# Designing a minibinder for a ketosteroid isomerase-like protein

The target is a ketosteroid isomerase-like protein from Bacteroidota.

Target sequence: MVVTSCRQETQPVFSEPEKEEIREIVRKKVRDGVIATRNKDIDTYMEQLPEDLVIYDENGEVISREQQRQYALEAWEIIDSTLYIDVTIDSIQFSGRDSIFVFNSQRWERLMFRRDGVTLDTVLTTQRHKETWKKNEKGWFGYTILELGGQVYINGKPYSP

Starting binder sequence: RERESFFFYFFGFFFFLLYYLANDDGDDEEDDTYEELVERISNGEISPLSALFFLFRLRRERR

Folding the sequences together gives this model.
């Protein structure tokens, strides 16, 4: 009997154990992001962002990782507290050799400051996402988000822009 | 429309956040600043993220 098993494809093929390992990585990173957001833990939040993410400011200049950090902190100043946040991973689609699609549903209820800096609203947002995750030298990260739908409620009333 | 990574992920809908930050007291009436920012985003003059950061700087200056 001759062993004839050879690689016949040039692109990666995920085995079932590899898929399960990737699913666990995504679950952990999503959970860590949720906890970081609830606790306003900027270090853990920044760890969810790939280091090679490029964002441009209003002048066409690259927003540095330190500026990204500062902007997240400023956004969190508008939020008094999180009442409830949940991200449910609906499915993970293994469709490419170095990327995957993560479909999730999010609910985030928070108390937010109005522009007067003292009046609070209860704001509930729901969002459905198709996220593209890619593997880089440090592991798997979400790079882009396609919004599939969602709703906003302010003090229990639907908000329509 | 695809957007940059998880950074957008935790702010909710960008256009809602832009509207919320652009209004003086958060009521139903639209603010001229919001409409101007949406138009500039649509024209490609600024990114949604840049518009959001502009509003954060403006809010800081009013304090």
């Amino acid at each position: 009997m001759v062993v004839t098993s050879c690689r016949q494809e040039t692109q990666p093929v995920f085995s079932e154990p590899e898929k399960e390992e990737i699913r666990e990585i995504v679950r952990k990173k999503v959970r860590d992001g949720v906890i970081a957001t609830r606790n306003k833990d900027i270090d853990t939040y920044m760890e969810q962002l790939p280091e090679d993410l490029v964002i441009y400011d209003e002048n066409g200049e690259v927003i540095s990782r330190e500026q990204q950090r500062q902007y997240a902190l400023e956004a969190w100043e508008i939020i008094d507290s999180t009442l409830y946040i949940d991200v449910t991973i609906d499915s993970i689609q293994f469709s490419g050799r170095d990327s995957i699609f993560v479909f999730n549903s999010q609910r985030w209820e928070r108390l937010m400051f109005r522009r007067d800096g003292v009046t609070l609203d209860t704001v509930l947002t729901t969002q459905r996402h198709k996220e593209t995750w890619k593997k880089n030298e440090k592991g798997w990260f979400g790079y882009t988000i396609l919004e599939l739908g969602g709703q906003v409620y302010i003090n229990g009333k639907p908000y329509s822009p | 429309r695809e957007r940059e990574s998880f950074f957008f992920y935790f702010f909710g809908f960008f256009f809602f956040l832009l509207y919320y930050l652009a209004n003086d007291d958060g009521d139903d009436e639209e603010d001229d600043t919001y409409e101007e920012l949406v138009e500039r985003i649509s024209n490609g003059e600024i990114s949604p993220l840049s518009a959001l950061f502009f509003l954060f700087r403006l809010r800081r200056e009013r304090r």

All structures and binding outcomes here are a model's predictions, not measurements.

## 1. Leu21Phe

Binder Leu21, in helix 1, becomes a larger, aromatic residue. The model cannot place the starting design reliably, so the leucine has no known partners. The mutant ranks about the same and is set aside. Its placement is also uncertain.

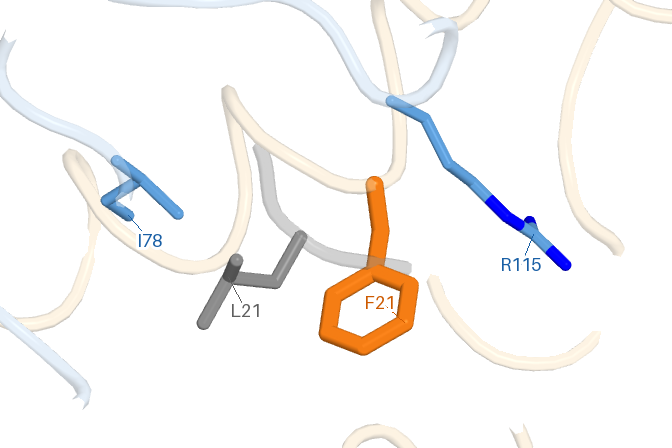
Leu21Phe near target Ile78 and Arg115, with the old side chain gray, the new one orange and target residues blue. Throughout, dashed lines are the polar contacts of just the one model drawn; the text counts only contacts that most of the models share.

## 2. Tyr9Lys and Asp31Arg

Binder Tyr9 in helix 1 and Asp31 in helix 2, neither with assignable contacts, both become positively charged. The mutant ranks higher and becomes the best design so far.

The binder now has a defined placement. Lys9 forms a salt bridge with target Glu131, a hydrogen bond to Asn104 and a backbone hydrogen bond to Gln106. Arg31 has no persistent partner. Lysine plausibly suits this polar, acidic site, but the paired changes share the credit.

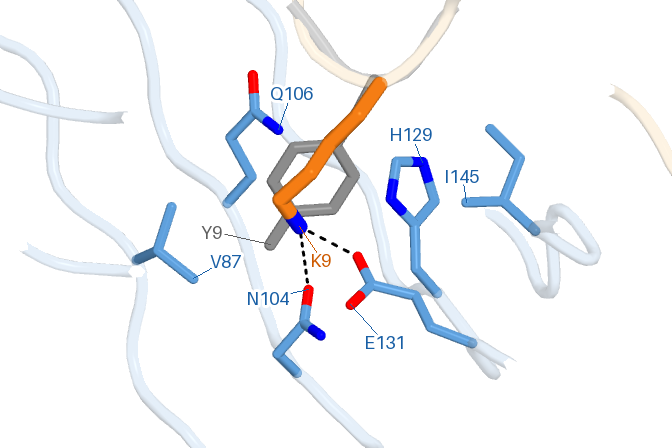
Tyr9Lys with target Asn104, Gln106, His129 and Glu131.

## 3. Glu4Arg

Binder Glu4, in the opening loop, hydrogen-bonds backbone to backbone with target Ile145. Reversing its charge is computed to be neutral, and the change is not kept. Arg4 makes the same bond, which probably explains the tolerance: main-chain pairing needs no particular charge.

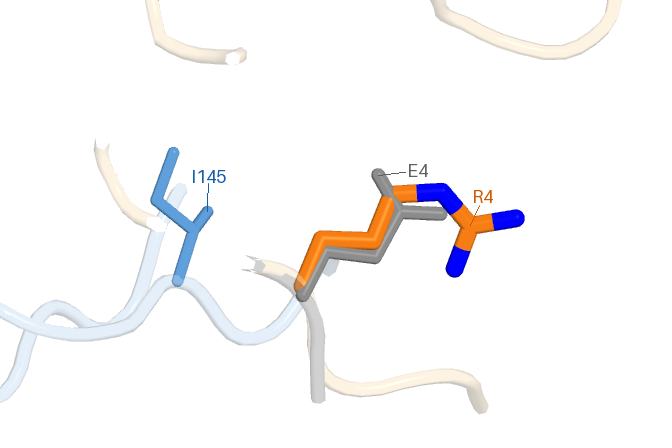
Glu4Arg beside target Ile145.

## 4. Ile46Arg

Binder Ile46, in the loop before helix 3, only grazes target Glu58. With arginine there, the ranking hardly moves, so isoleucine stays. Arg46 also just brushes Glu58, showing that nearby opposite charges need not form a salt bridge.

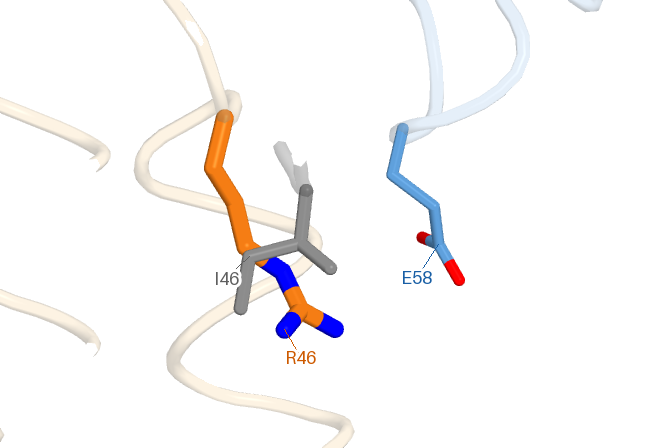
Ile46Arg beside target Glu58.

## 5. Ser5Phe and Phe8Tyr

Binder Ser5, in the opening loop, rests against target Ile55, while Phe8 in helix 1 lightly touches target Ile145. The calculation strongly disfavors the double change, and it is dropped. The binder can no longer be placed reliably. Crowding at position 5 or a poorly accommodated hydroxyl at position 8 could be responsible.

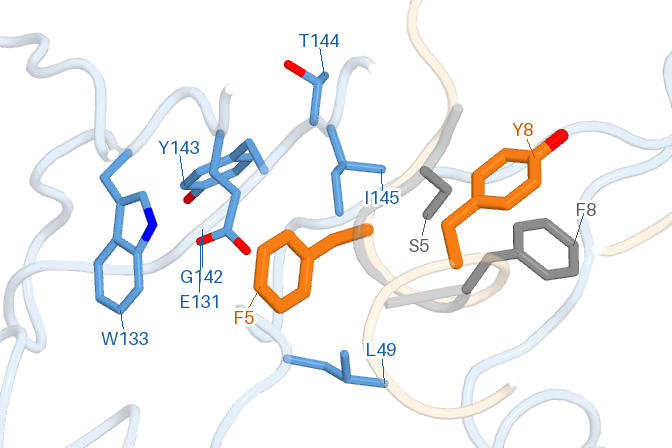
Ser5Phe and Phe8Tyr with target Leu49, Trp133, Tyr143 and Ile145.

## 6. Phe13Leu and Ile46Arg

Binder Phe13, in helix 1, lies against target Gly150 and Val152, and loop residue Ile46 skims target Glu58. This mutant ranks level with the best design so far and is not adopted. Leu13 keeps both neighbors and adds target Gln127, Glu147 and Gln151, while Arg46 remains marginal. The aromatic ring at position 13 appears dispensable.

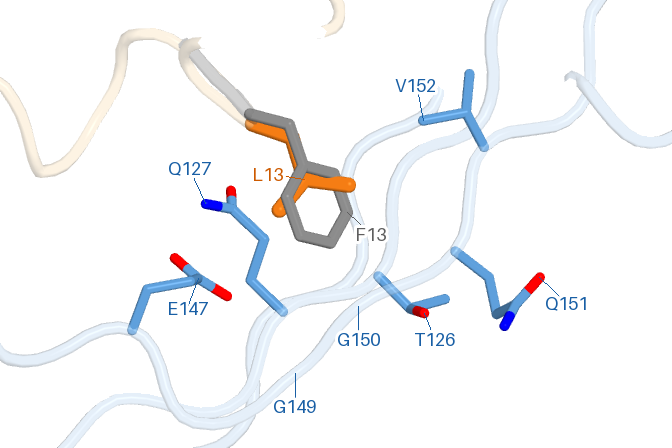
Phe13Leu among target Gln127, Glu147, Gly150, Gln151 and Val152.

## 7. Ser47Tyr

Binder Ser47, in the loop before helix 3, sits against target Asp57 and Glu58. With tyrosine, the design is much less likely to bind, by the model, so serine stays. No dependable placement remains. A bulky ring may not fit so close to this acidic target loop.

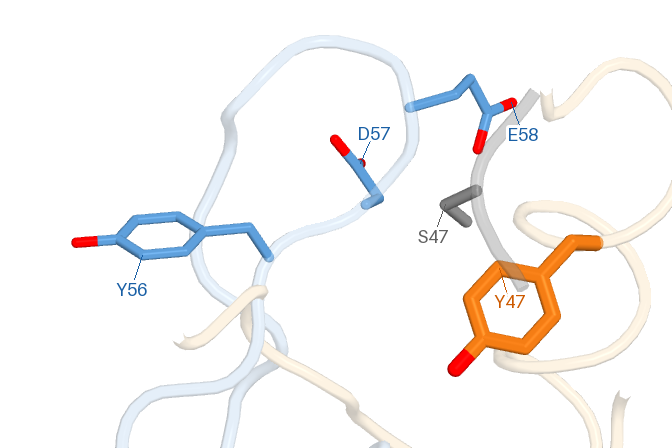
Ser47Tyr laid onto the earlier design's pose, with target Tyr56, Asp57 and Glu58.

## 8. Phe6Pro

Binder Phe6 begins helix 1, contacts target Glu131, Trp133, Gly142, Tyr143 and Ile145, and pairs its backbone with that of Tyr143. Proline leaves the ranking about unchanged and is not carried forward.

Pro6 touches target Ile55 instead. Binder Ser5 takes over the backbone bond to target Ile145 from Glu4, and binder Phe7 reaches target Glu131 and Gly142. This rearrangement may offset the loss, and proline is often tolerated at the start of a helix.

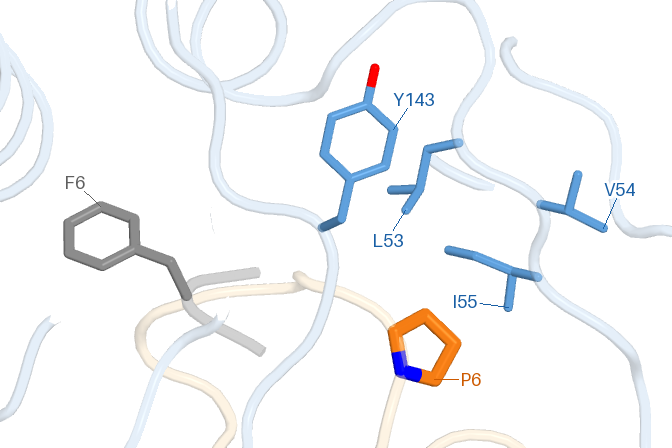
Phe6Pro with target Leu53, Val54, Ile55 and Tyr143, the old binder laid onto the new pose.

## 9. Arg1Tyr and Glu30Asp

Binder Arg1, at the chain's tip, grazes target Leu146 and Glu147, while Glu30 in helix 2 forms a salt bridge with target Arg115. The calculation neither favors nor disfavors the pair, and neither change is kept. Tyr1 has no lasting contact, and the shorter Asp30 scarcely reaches Arg115, suggesting that this salt bridge contributes little.

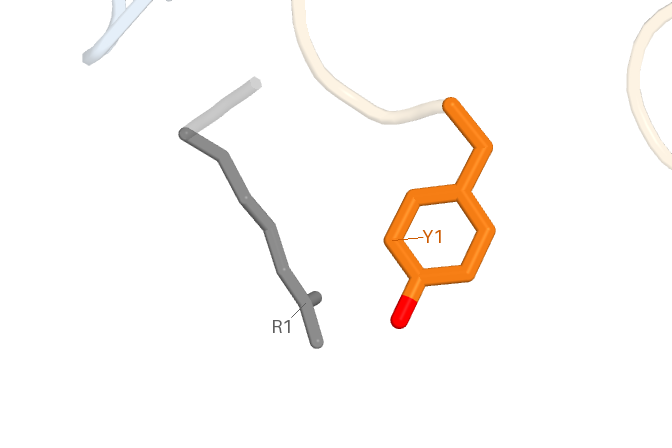
Arg1Tyr, the old binder laid onto the new pose, with no target residue close enough to draw.

## 10. Phe13Asn

Binder Phe13, lying against target Gly150 and Val152, becomes a small polar residue. The change is predicted to stabilize the complex and joins the best design so far. Asn13 still touches Val152 and adds a hydrogen bond to target Glu147. Since the mutant carrying leucine here gains nothing, hydrogen bonding is a likelier explanation than smaller size alone.

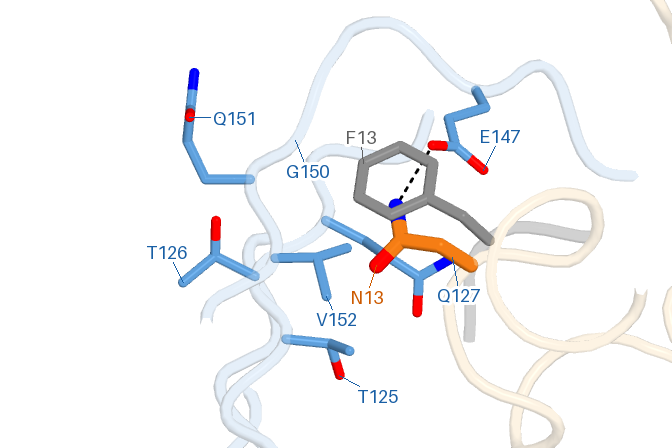
Phe13Asn among target Gln127, Glu147, Gly150 and Val152.

## 11. Leu21Gln

In the best design so far, binder Leu21 in helix 1 leans on target Ile78. Glutamine is favored by the calculation and is carried forward.

Gln21 lies against target Arg114 and hydrogen-bonds to Asp121. The binder also shifts: its Phe7 trades target Tyr71 for Tyr45 and Ala72, and its Phe10 trades target Tyr45 for Trp108. An amide can engage this charged patch as leucine and phenylalanine cannot, though the repacking may contribute too.

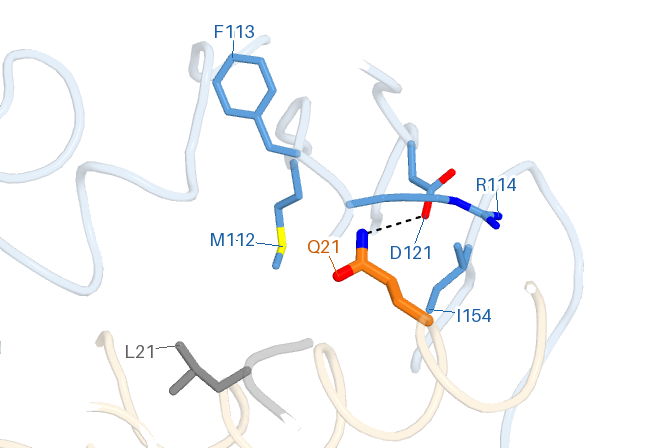
Leu21Gln with target Met112, Arg114 and Asp121, the old binder laid onto the new pose.

## 12. Phe53Met

Binder Phe53, in helix 3, nestles against target Ile55, Ile63 and Tyr71. The methionine mutant ranks far lower and is discarded. Met53 retains only Tyr71, and some helix 1 contacts also disappear. A flexible, narrow side chain probably cannot cover this hydrophobic patch as the ring does.

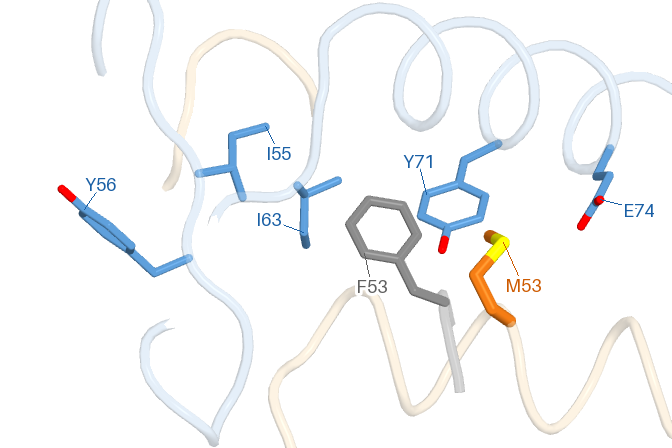
Phe53Met with target Ile55, Ile63 and Tyr71.

## 13. Phe15Leu

Binder Phe15, in helix 1, has no consistent contact with the target. Leucine is computed to be unfavorable, so phenylalanine remains. Leu15 also lacks a partner, but binder Leu17 and Tyr20 both lose target Val152 as other contacts rearrange. The effect seems indirect, perhaps acting through the binder's own packing.

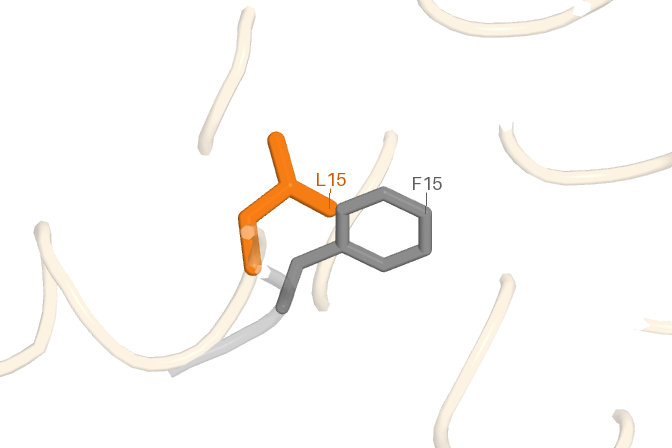
Phe15Leu, with no target residue close enough to draw.

## 14. Glu4Arg and Phe15Leu

Binder Glu4 pairs its backbone with target Ile145, while Phe15 has no regular partner. Together the changes are predicted to destabilize the complex greatly, and both are dropped. Arg4 preserves the backbone bond, but binder Leu18 loses target Ile78, and Gln21 loses target Arg114. Leu15 probably contributes, although the contacts do not clearly explain why the pair fares worse than it does alone.

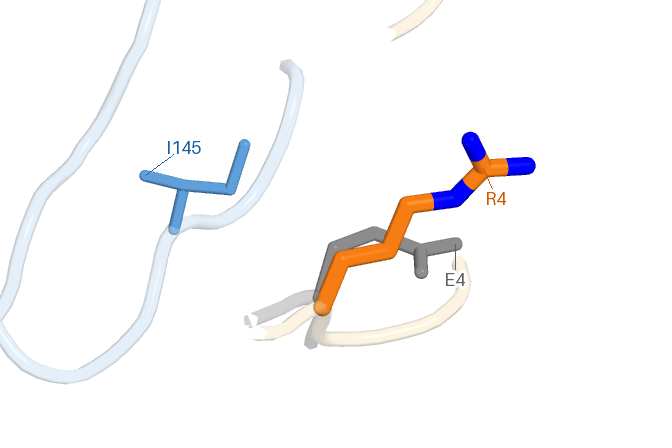
Glu4Arg next to target Ile145.

## 15. Asn23Ser and Phe53Met

Binder Asn23, late in helix 1, holds no lasting target contact, whereas Phe53 covers target Ile55, Ile63 and Tyr71. The mutant is strongly disfavored and is not kept. The binder shifts, Ser23 brushes target Arg115, and Met53 again loses both isoleucines. Methionine alone could account for the drop, leaving serine's effect unknown.

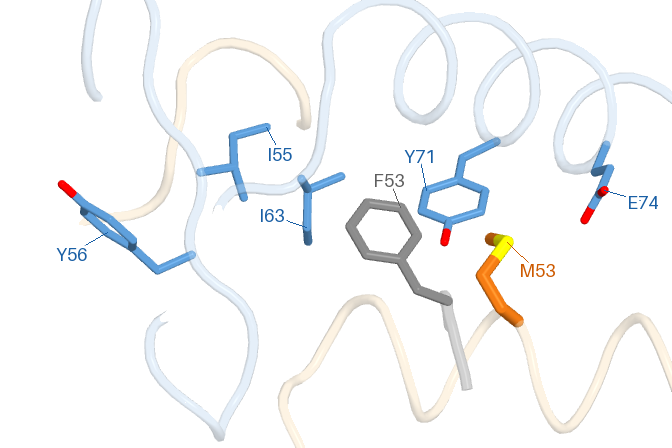
Phe53Met beside target Ile55, Ile63 and Tyr71.

## 16. Asn23Ser and Ser42Met

Neither binder Asn23 in helix 1 nor Ser42 in helix 2 touches the target consistently. The double mutant ranks much lower and is rejected. The new side chains find no partners either, yet binder Phe11 loses target Tyr45 and Trp76, and Asn13 loses its current hydrogen bond, to target Gln127. The contacts do not reveal which change causes this, or how.

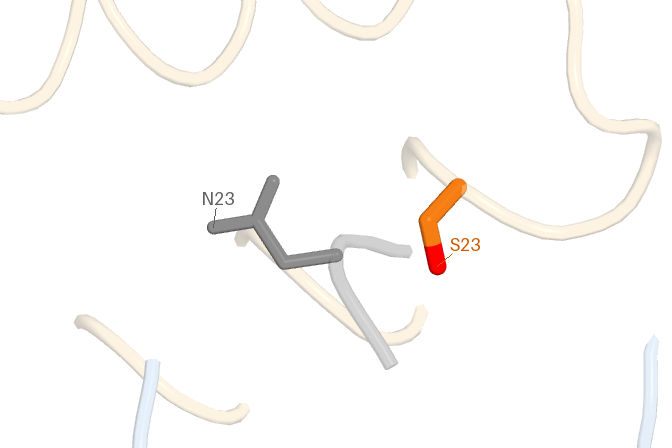
Asn23Ser, the old binder laid onto the new pose, with no target residue near enough to show.

## 17. Arg31Asp

Binder Arg31, in helix 2 and without a persistent target partner, returns to the starting aspartate. The reversal is computed to be highly unfavorable, so arginine stays.

Asp31 gains a salt bridge with target Arg115, but hydrogen bonds vanish between binder Asn13 and target Gln127, and between binder Ser50 and the backbone of target Tyr56. This isolated change shows that position 31 matters to the prediction. Arginine may ease repulsion within the binder's very acidic surrounding stretch.

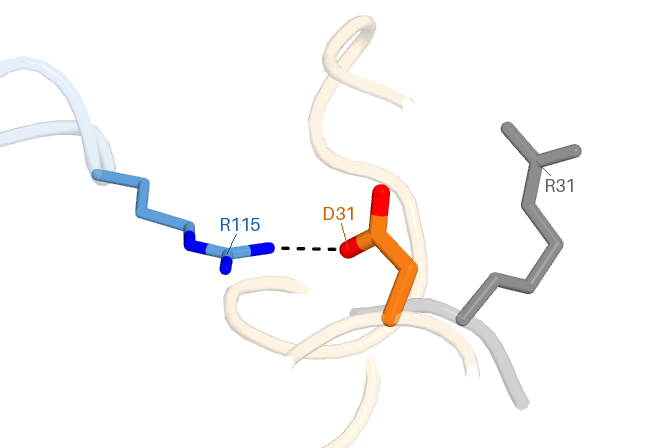
Arg31Asp beside target Arg115.

## 18. Tyr20Leu and Arg31Asp

Binder Tyr20, in helix 1, lies against target Val152, Ile154 and Tyr159 and hydrogen-bonds to the backbone of Ser160. Binder Arg31 has no regular partner. By the model, this mutant is far less likely to bind, and it is set aside. Neither new residue holds a target contact. Losing the ring and hydroxyl plausibly hurts, but Arg31Asp causes a large drop by itself.

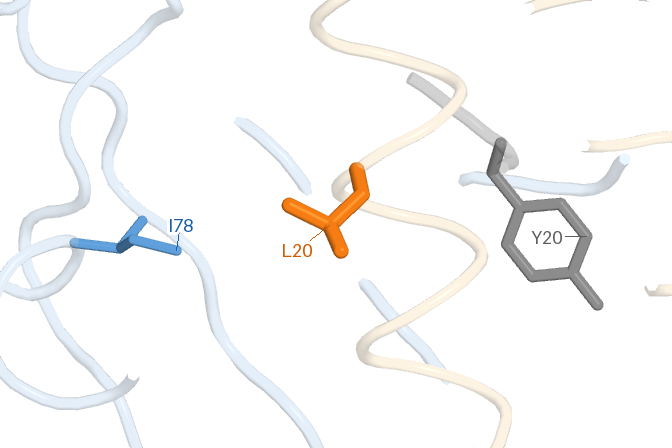
Tyr20Leu with target Ile78, the old binder laid onto the new pose.

## 19. Phe15Leu and Asp24Gly

In helix 1, binder Phe15 lacks a steady partner, while Asp24 forms a salt bridge with target Arg114. The mutant ranks far lower and is not adopted. The salt bridge disappears, and neither new residue engages the target. Glycine may also loosen the helix end, adding to the cost of Leu15, but it is not tested alone.

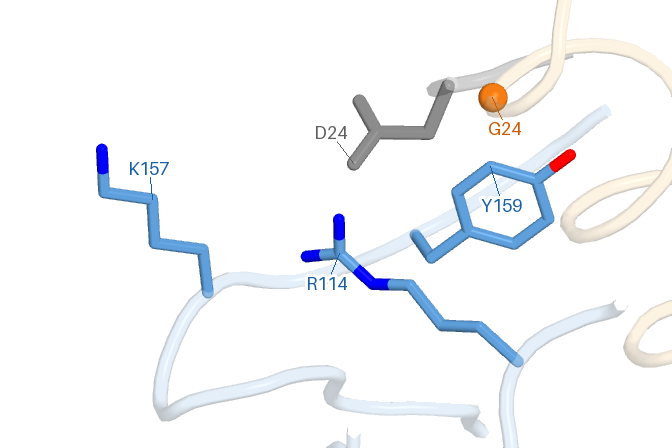
Asp24Gly with target Arg114, Lys157 and Tyr159.

## What this target wants from a binder

The best design overall is mutant 11, which carries Tyr9Lys, Phe13Asn, Leu21Gln and Asp31Arg. It ranks far above the start, and its interface is predicted with confidence.

Final binder sequence: RERESFFFKFFGNFFFLLYYQANDDGDDEERDTYEELVERISNGEISPLSALFFLFRLRRERR

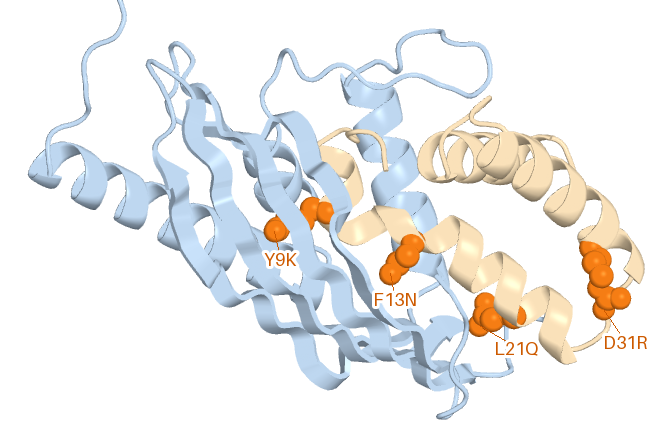
The whole final complex, with the target pale blue, the binder pale orange and side chains that differ from the start as orange spheres.

The predictions favor a largely hydrophobic helix 1 with polar residues placed to meet polar partners. Binder Phe7, Phe10, Phe11, Phe14 and Leu17 cover a target surface including Tyr45, Ala75, Trp76, Trp108 and Met112, while Tyr20 reaches target Ile154 and Tyr159. Among these, the favored design has a lysine at position 9 facing target Glu131, a small amide at 13 near target Gln127 and Glu147, and a longer amide at 21 for target Asp121.

On helix 3, the model prefers phenylalanine to methionine at binder position 53, against target Ile55, Ile63 and Tyr71. Binder Arg57 and Arg60 add salt bridges to target Glu58 and Glu74, though neither is tested. Binder positions 1, 4, 6, 30 and 46 tolerate the changes tried.

The calculations argue against tyrosine at binder position 47, the enlargement of positions 5 and 8 together, and the pairing of Asn23Ser with Ser42Met. They also favor keeping binder Phe15 and Arg31, even though neither holds a steady contact with the target.